# Designing a minibinder for a strand edge and its neighboring helix

An exposed β-strand offers backbone hydrogen bonds to any partner that can line up with it. When aromatic, aliphatic and charged side chains surround it, a binder must also cover nonpolar surface without stranding charges away from water. That is the problem at this site on a putative restriction endonuclease domain-containing protein from Ktedonobacter sp. All structures and binding effects described here are computed, not measured in a laboratory.

Target sequence: MTVEEYFQLEESDPDTRYEYVDGHVYAMAGGTANHDTVKSNIHRILWQLLRGSKCRVYSSDMKVFVSETRYFHPDVTVTCDPRDRGTTQAIRSPRLVVEVLSPTTELTDRTWKLQNYRVHPTIEEYVLADSKSRKIEIYSKQNNKWVYDCYENDDEIPLNSLGVHFTLSEAYEDVEFDAPIEGV

Starting binder: RRYRIDVYDFFDVDFDDEEAIEEALAELEEEYEARNEDDNGEAVKHYLEIMLKALKEILERLKQQ

Folding the sequences together gives this model.
Amino acid sequence: MTVEEYFQLEESDPDTRYEYVDGHVYAMAGGTANHDTVKSNIHRILWQLLRGSKCRVYSSDMKVFVSETRYFHPDVTVTCDPRDRGTTQAIRSPRLVVEVLSPTTELTDRTWKLQNYRVHPTIEEYVLADSKSRKIEIYSKQNNKWVYDCYENDDEIPLNSLGVHFTLSEAYEDVEFDAPIEGV
Amino acid sequence: RRYRIDVYDFFDVDFDDEEAIEEALAELEEEYEARNEDDNGEAVKHYLEIMLKALKEILERLKQQ
């Protein structure tokens, strides 16, 4: 399948999003309630923090250019490039990408997608938010290096590429984890 | 913040190449064993555990093809 055929597929199917990888298309699966809640919280948090700025926040409905043969639908995408505004095709200059981890996607998010996002010319941060625990991991470009940070519990989380911060409590609001049977 | 580490070249591994993954695993295991137990070494070990687990899972999937 060519890139043009992939775009036509998505235009003709308003209910299904597909990721495009080297001529192959993959239908995106639905998530759990926790996955949806974390994704929605982070989108809302970023939208609120970036109001009035040059940056815009998009959901997984928006495809993102990754490379000439690869297009993904990250759970949340932030672009600060005015050339992306009102696009009918793909976000081409993402600054920050968020994936909410699930058992079926975690391997890909930690390997293939990390590899693709790290070499992207405009991405400065890649955020991995767990849906099974209060944990957020960030790969960020700092001084032409990539740095890994991990945040747990009630940590405050800086997003240096955007100059904002939020808390794990905000990201996990209304997320229902199984209560521990016993503390130790 | 629990960990902060510098990330480097093992992400350039071809995930479809079984031999390349085996070489990456050997390199990461050696680096894991070489790290001391101070705070910086613990941070690097945590990150390496994540990557080792991911690469081992990819290798198992390739061998089952």

The binder has 65 residues, so any residue numbered above 100 is the target's. Each variant adds one mutation to the reference, the best design so far, and is compared with it.

## The helical face and the binder's loop

Q: Ala54, in the binder's second helix, only grazes target Leu107 and Thr111. What does Ala54→Thr do?

A: It is predicted to destabilize the complex. Threonine brushes the same residues and Arg110 without packing firmly. Its β-branched side chain probably suits the helix less well than alanine.

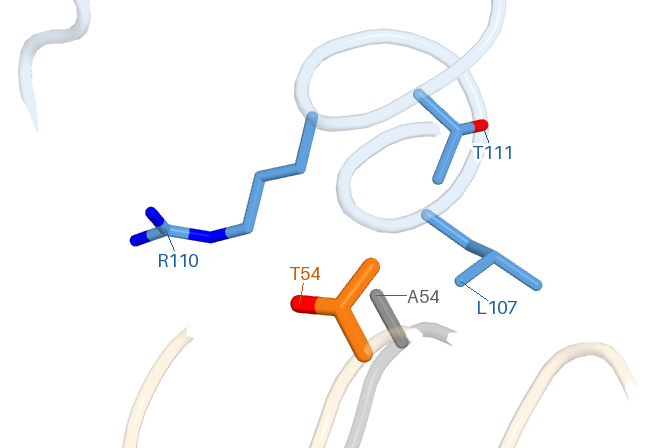
Ala54→Thr, with the old side chain gray, the new one orange, and target Leu107, Arg110 and Thr111 blue. Throughout, dashed lines are the polar contacts of just the one model drawn; the discussion ignores those that don't recur across predictions.

Q: Loop residue Phe11 rests against target Leu114 and Arg118 and makes a backbone hydrogen bond to Gln115. How does Phe11→Lys fare?

A: It underperforms in silico. The lysine cannot be placed reliably, so its contacts are unknown. Losing an aromatic ring and adding positive charge near Arg118 are plausible costs.

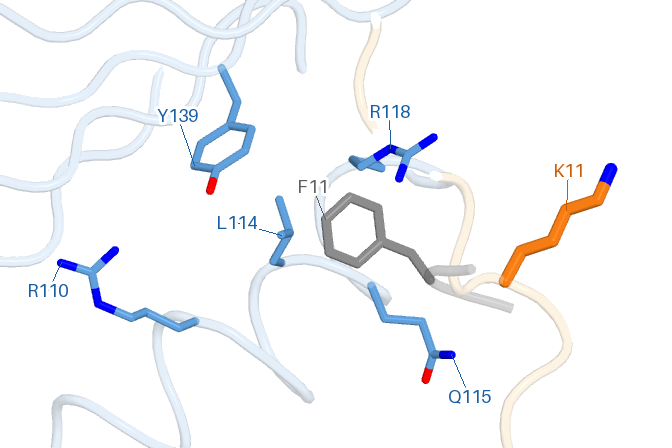
Phe11→Lys with target Leu114, Gln115 and Arg118.

## The strand and its surroundings

Q: Arg2, in the binder's strand, lies against target Cys150. What follows from Arg2→Ile?

A: The mutation is expected to hurt. Isoleucine only skims Asp149, Cys150 and Asp155, perhaps because it lacks arginine's reach and its attraction to this acidic patch.

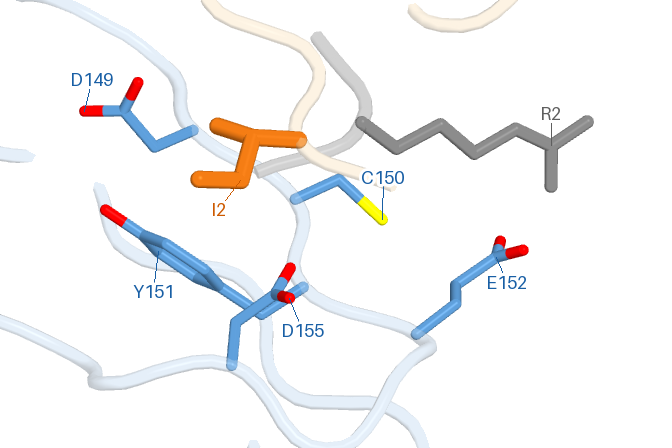
Arg2→Ile with target Asp149, Cys150 and Asp155.

Q: Strand residue Tyr3 packs against target Cys150, and their backbones share a hydrogen bond. What does Tyr3→Glu do?

A: It is predicted to destabilize the complex. Glutamate loses both interactions and only grazes Tyr148. A negative charge may be unwelcome opposite the strand carrying Asp149.

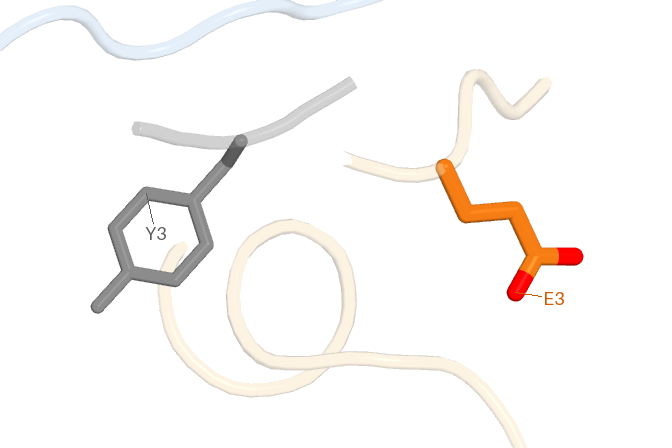
Tyr3→Glu, with the old binder overlaid on the new pose.

Q: Loop residue Tyr8 has no lasting contact with the target. How does Tyr8→Glu compare?

A: It performs about as well in silico and is not kept. Glu8 makes a backbone hydrogen bond to Arg118, apparently with little net benefit.

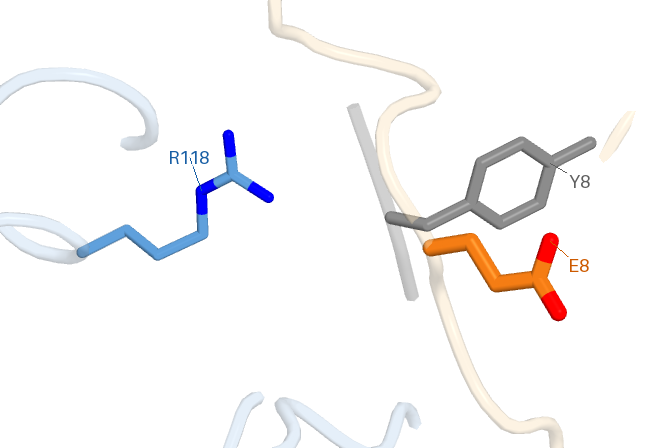
Tyr8→Glu with target Arg118.

Q: The reference still has Tyr3 paired with and packed against target Cys150. What about Tyr3→Thr?

A: Little change is predicted, and the reference stands. Threonine only brushes Tyr148 and Asp149, while binder Val7 loses its packing against Tyr139. Since threonine also gives up Cys150, that loss alone cannot explain glutamate's result. Charge or glutamate's weaker preference for strands is a likelier cause.

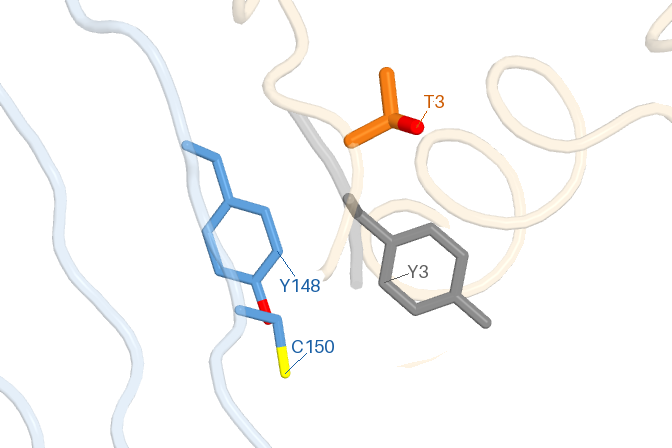
Tyr3→Thr with target Tyr148 and Cys150.

Q: Ile50, in the second helix, leans on target Arg110. What is the effect of Ile50→Val?

A: The variant underperforms in silico. Valine still meets Arg110, and binder Arg2 gains a salt bridge to Asp149, so the contacts do not explain the result. The smaller side chain may fill the space less well.

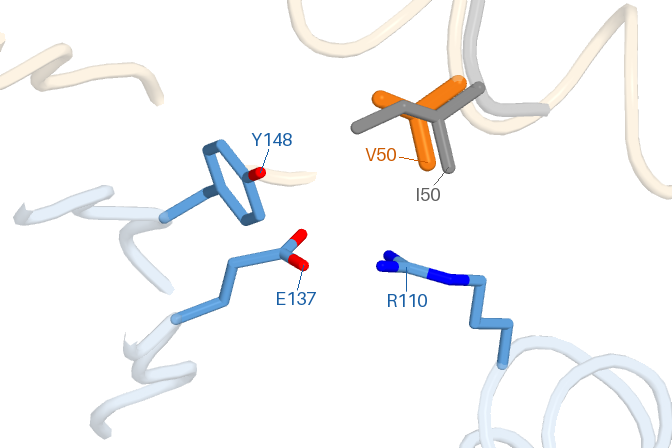
Ile50→Val with target Arg110, Glu137 and Tyr148.

Q: Arg1, just before the strand, lightly touches target Cys150, Tyr151 and Asp155. How does Arg1→Ile fare?

A: It is expected to make little difference and is not kept. Isoleucine packs against Asp149 and Tyr151 and makes a backbone hydrogen bond to Asp155. Contacts at a potentially mobile chain end may be worth little.

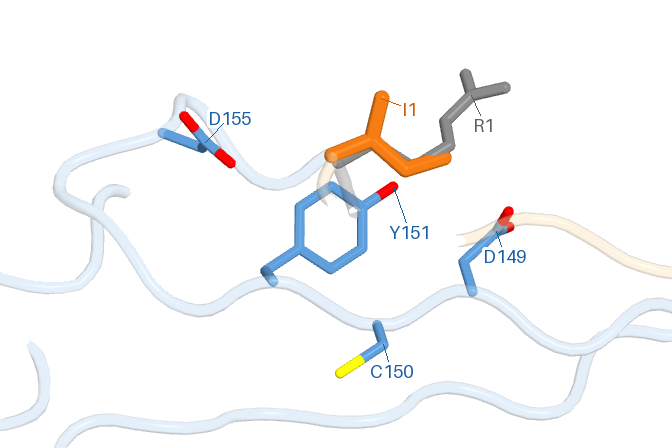
Arg1→Ile with target Asp149, Tyr151 and Asp155.

Q: Strand residue Asp6 forms a salt bridge with target Lys145. What does Asp6→Glu do?

A: It is predicted to stabilize the complex, and this variant becomes the reference. Glutamate keeps the same salt bridge. Its extra methylene may let the charges meet more comfortably, and it generally suits strands better than aspartate.

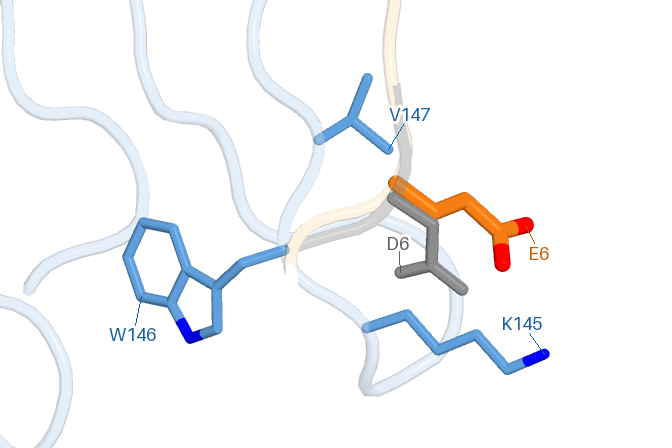
Asp6→Glu with target Lys145, Trp146 and Val147.

Q: Strand residue Ile5 pairs its backbone with target Tyr148 and also packs against it. What follows from Ile5→Tyr?

A: This mutation is expected to hurt. The backbone bond survives, but the packing goes, and binder Val7 no longer nestles against Tyr139 or Val147. The bulky ring probably unsettles the local fit.

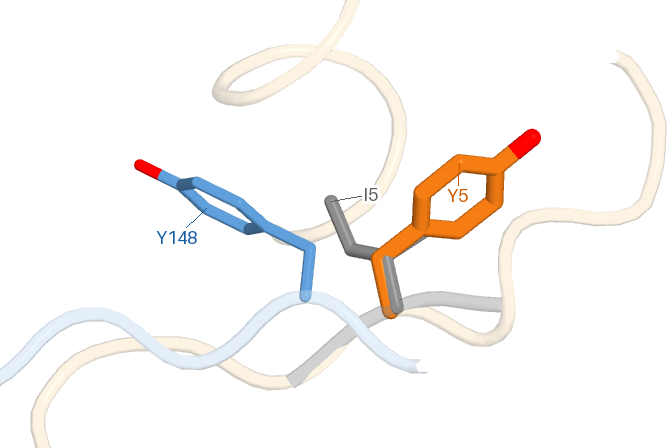
Ile5→Tyr with target Tyr148.

Q: Val7, at the start of the loop, sits against target Tyr139, Trp146, Val147 and Tyr148, and pairs its backbone with Trp146. How does Val7→Ile compare?

A: It outperforms the reference in silico and is carried forward with Glu6. Isoleucine keeps the backbone bond and aromatic neighbors, though not Val147. Binder Phe10 now packs against Leu114, Arg118 and Tyr139, while Phe11 loses Leu114 and its bond to Gln115. The gain may come from this rearranged loop as well as the larger side chain.

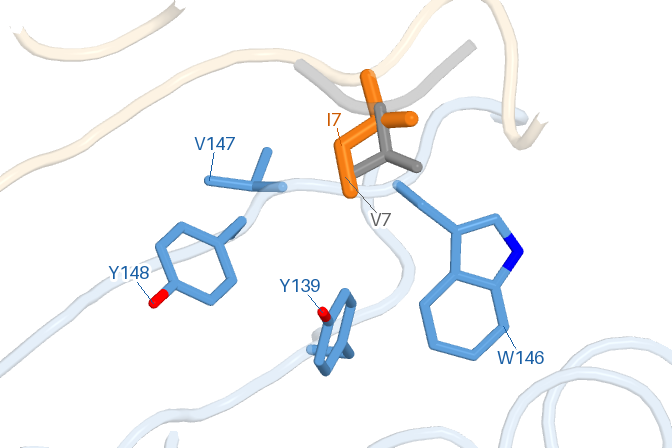
Val7→Ile with target Tyr139, Trp146, Val147 and Tyr148.

## The binder's helices and the middle of the strand

Q: In the reference, Ile58 of the second helix covers target Leu107, Thr111 and Trp112. What does Ile58→Leu do?

A: The swap is predicted to destabilize the complex. Leucine retains only Leu107, and binder Ile50 loses packing against Tyr148, although Tyr8 gains Lys145 and Asp16 gains Trp112. Because the two side chains are isomers, shape is the likely cause.

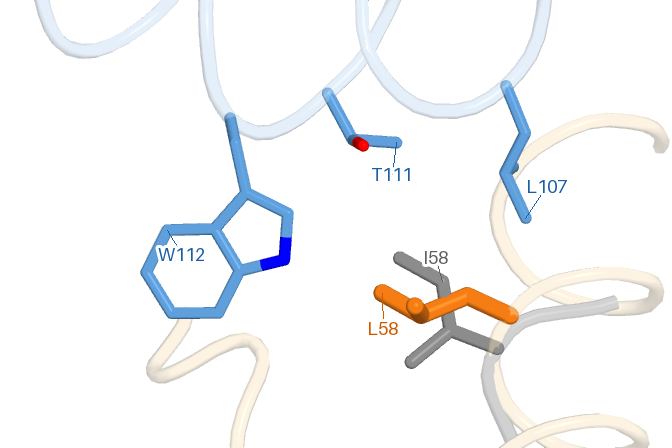
Ile58→Leu with target Leu107, Thr111 and Trp112.

Q: Ala20, in the binder's first helix, makes no persistent target contact. How does Ala20→Ser fare?

A: It underperforms by a wide margin in silico. Serine makes no persistent contact either, yet Phe10 leaves Leu114, Arg118 and Tyr139. Asp9 gains a salt bridge to Arg118, and Phe11 regains its bond to Gln115. Serine may weaken the helix and indirectly shift the loop.

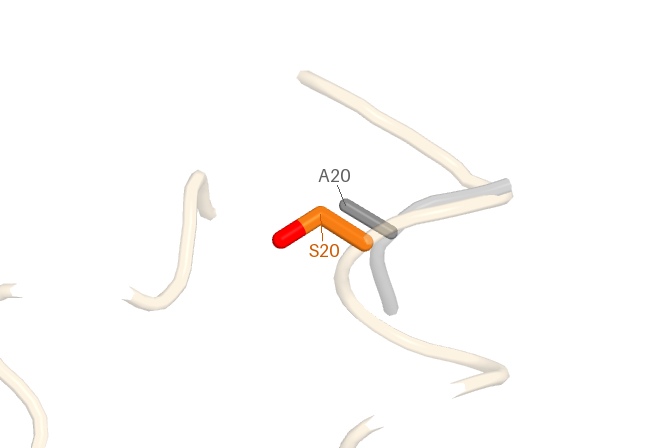
Ala20→Ser in close-up.

Q: Strand residue Arg4 lies across target Val147 and Asp149, forming a salt bridge with the latter. What is the effect of Arg4→His?

A: It is expected to hurt. Histidine touches and hydrogen-bonds to Asp149, but the salt bridge and Val147 packing disappear. A shorter, mostly neutral side chain probably cannot do both of arginine's jobs.

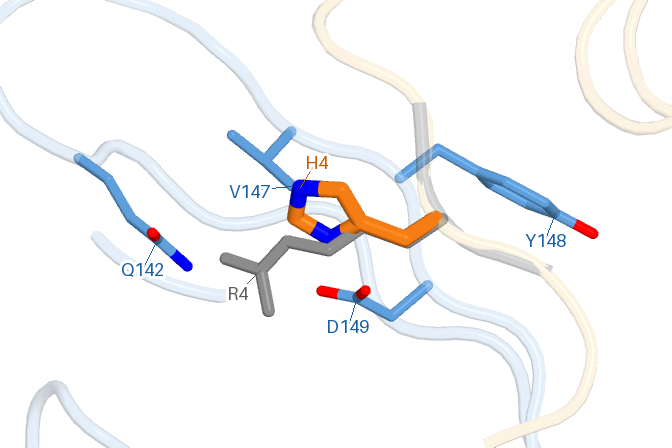
Arg4→His with target Val147 and Asp149.

Q: Ala54 still only grazes target Leu107 and Thr111. With Glu6 and Ile7 in place, what does Ala54→Thr do?

A: It is predicted to destabilize the complex greatly. Threonine again merely brushes Leu107, Arg110 and Thr111. Phe10 loses Leu114, Arg118 and Tyr139, while Phe11 resumes its original contacts. A poor fit in the helix could explain both threonine results, with the loop shift adding a cost here.

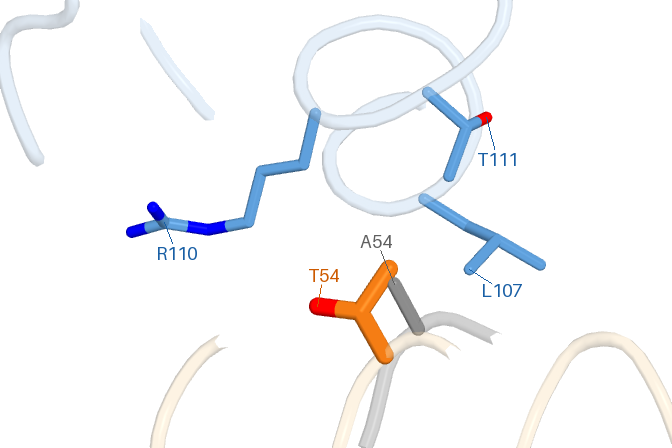
Ala54→Thr with target Leu107, Arg110 and Thr111.

## The whole interface

The best design combines Asp6→Glu and Val7→Ile. It far outperforms the starting binder in silico, and its interface is predicted with confidence.

Final binder: RRYRIEIYDFFDVDFDDEEAIEEALAELEEEYEARNEDDNGEAVKHYLEIMLKALKEILERLKQQ

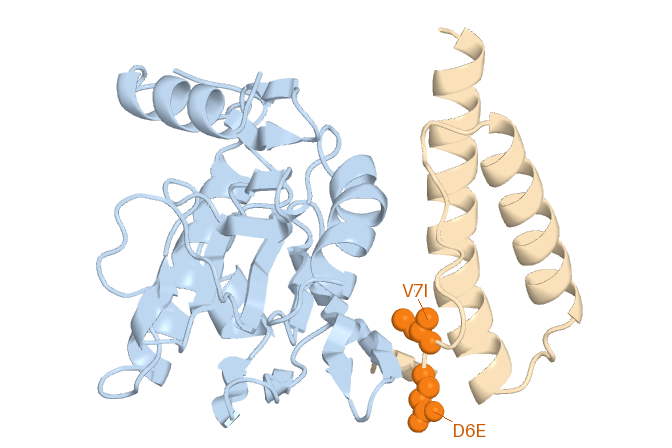
The final complex, with the target pale blue, the binder pale orange, and the side chains from Asp6→Glu and Val7→Ile as orange spheres.

The predictions favor a binder whose backbone pairs with target Cys150, Tyr148 and Trp146 through positions 3, 5 and 7. Along this stretch, they favor long, complementary charges, with Arg4 facing Asp149 and Glu6 facing Lys145, and isoleucines at 5 and 7 against the target's aromatic residues.

Toward the target's helix, the favored loop lays Phe10 against Leu114 and Arg118, sets Phe15 against Thr111, Trp112 and Gln115, and bridges Asp12 to Arg118, although these binder positions were not varied. The second helix supplies Tyr47 against Tyr139 and Tyr148, Ile50 against Arg110 and Tyr148, and Ile58 against Leu107, Thr111 and Trp112.

The predictions disfavor isoleucine at binder position 2, glutamate at 3, histidine at 4, tyrosine at 5, lysine at 11, and even the conservative swaps tried at 50 and 58. They also favor keeping alanine over serine at 20 and over threonine at 54, where a residue that hardly meets the target may still help position those that do.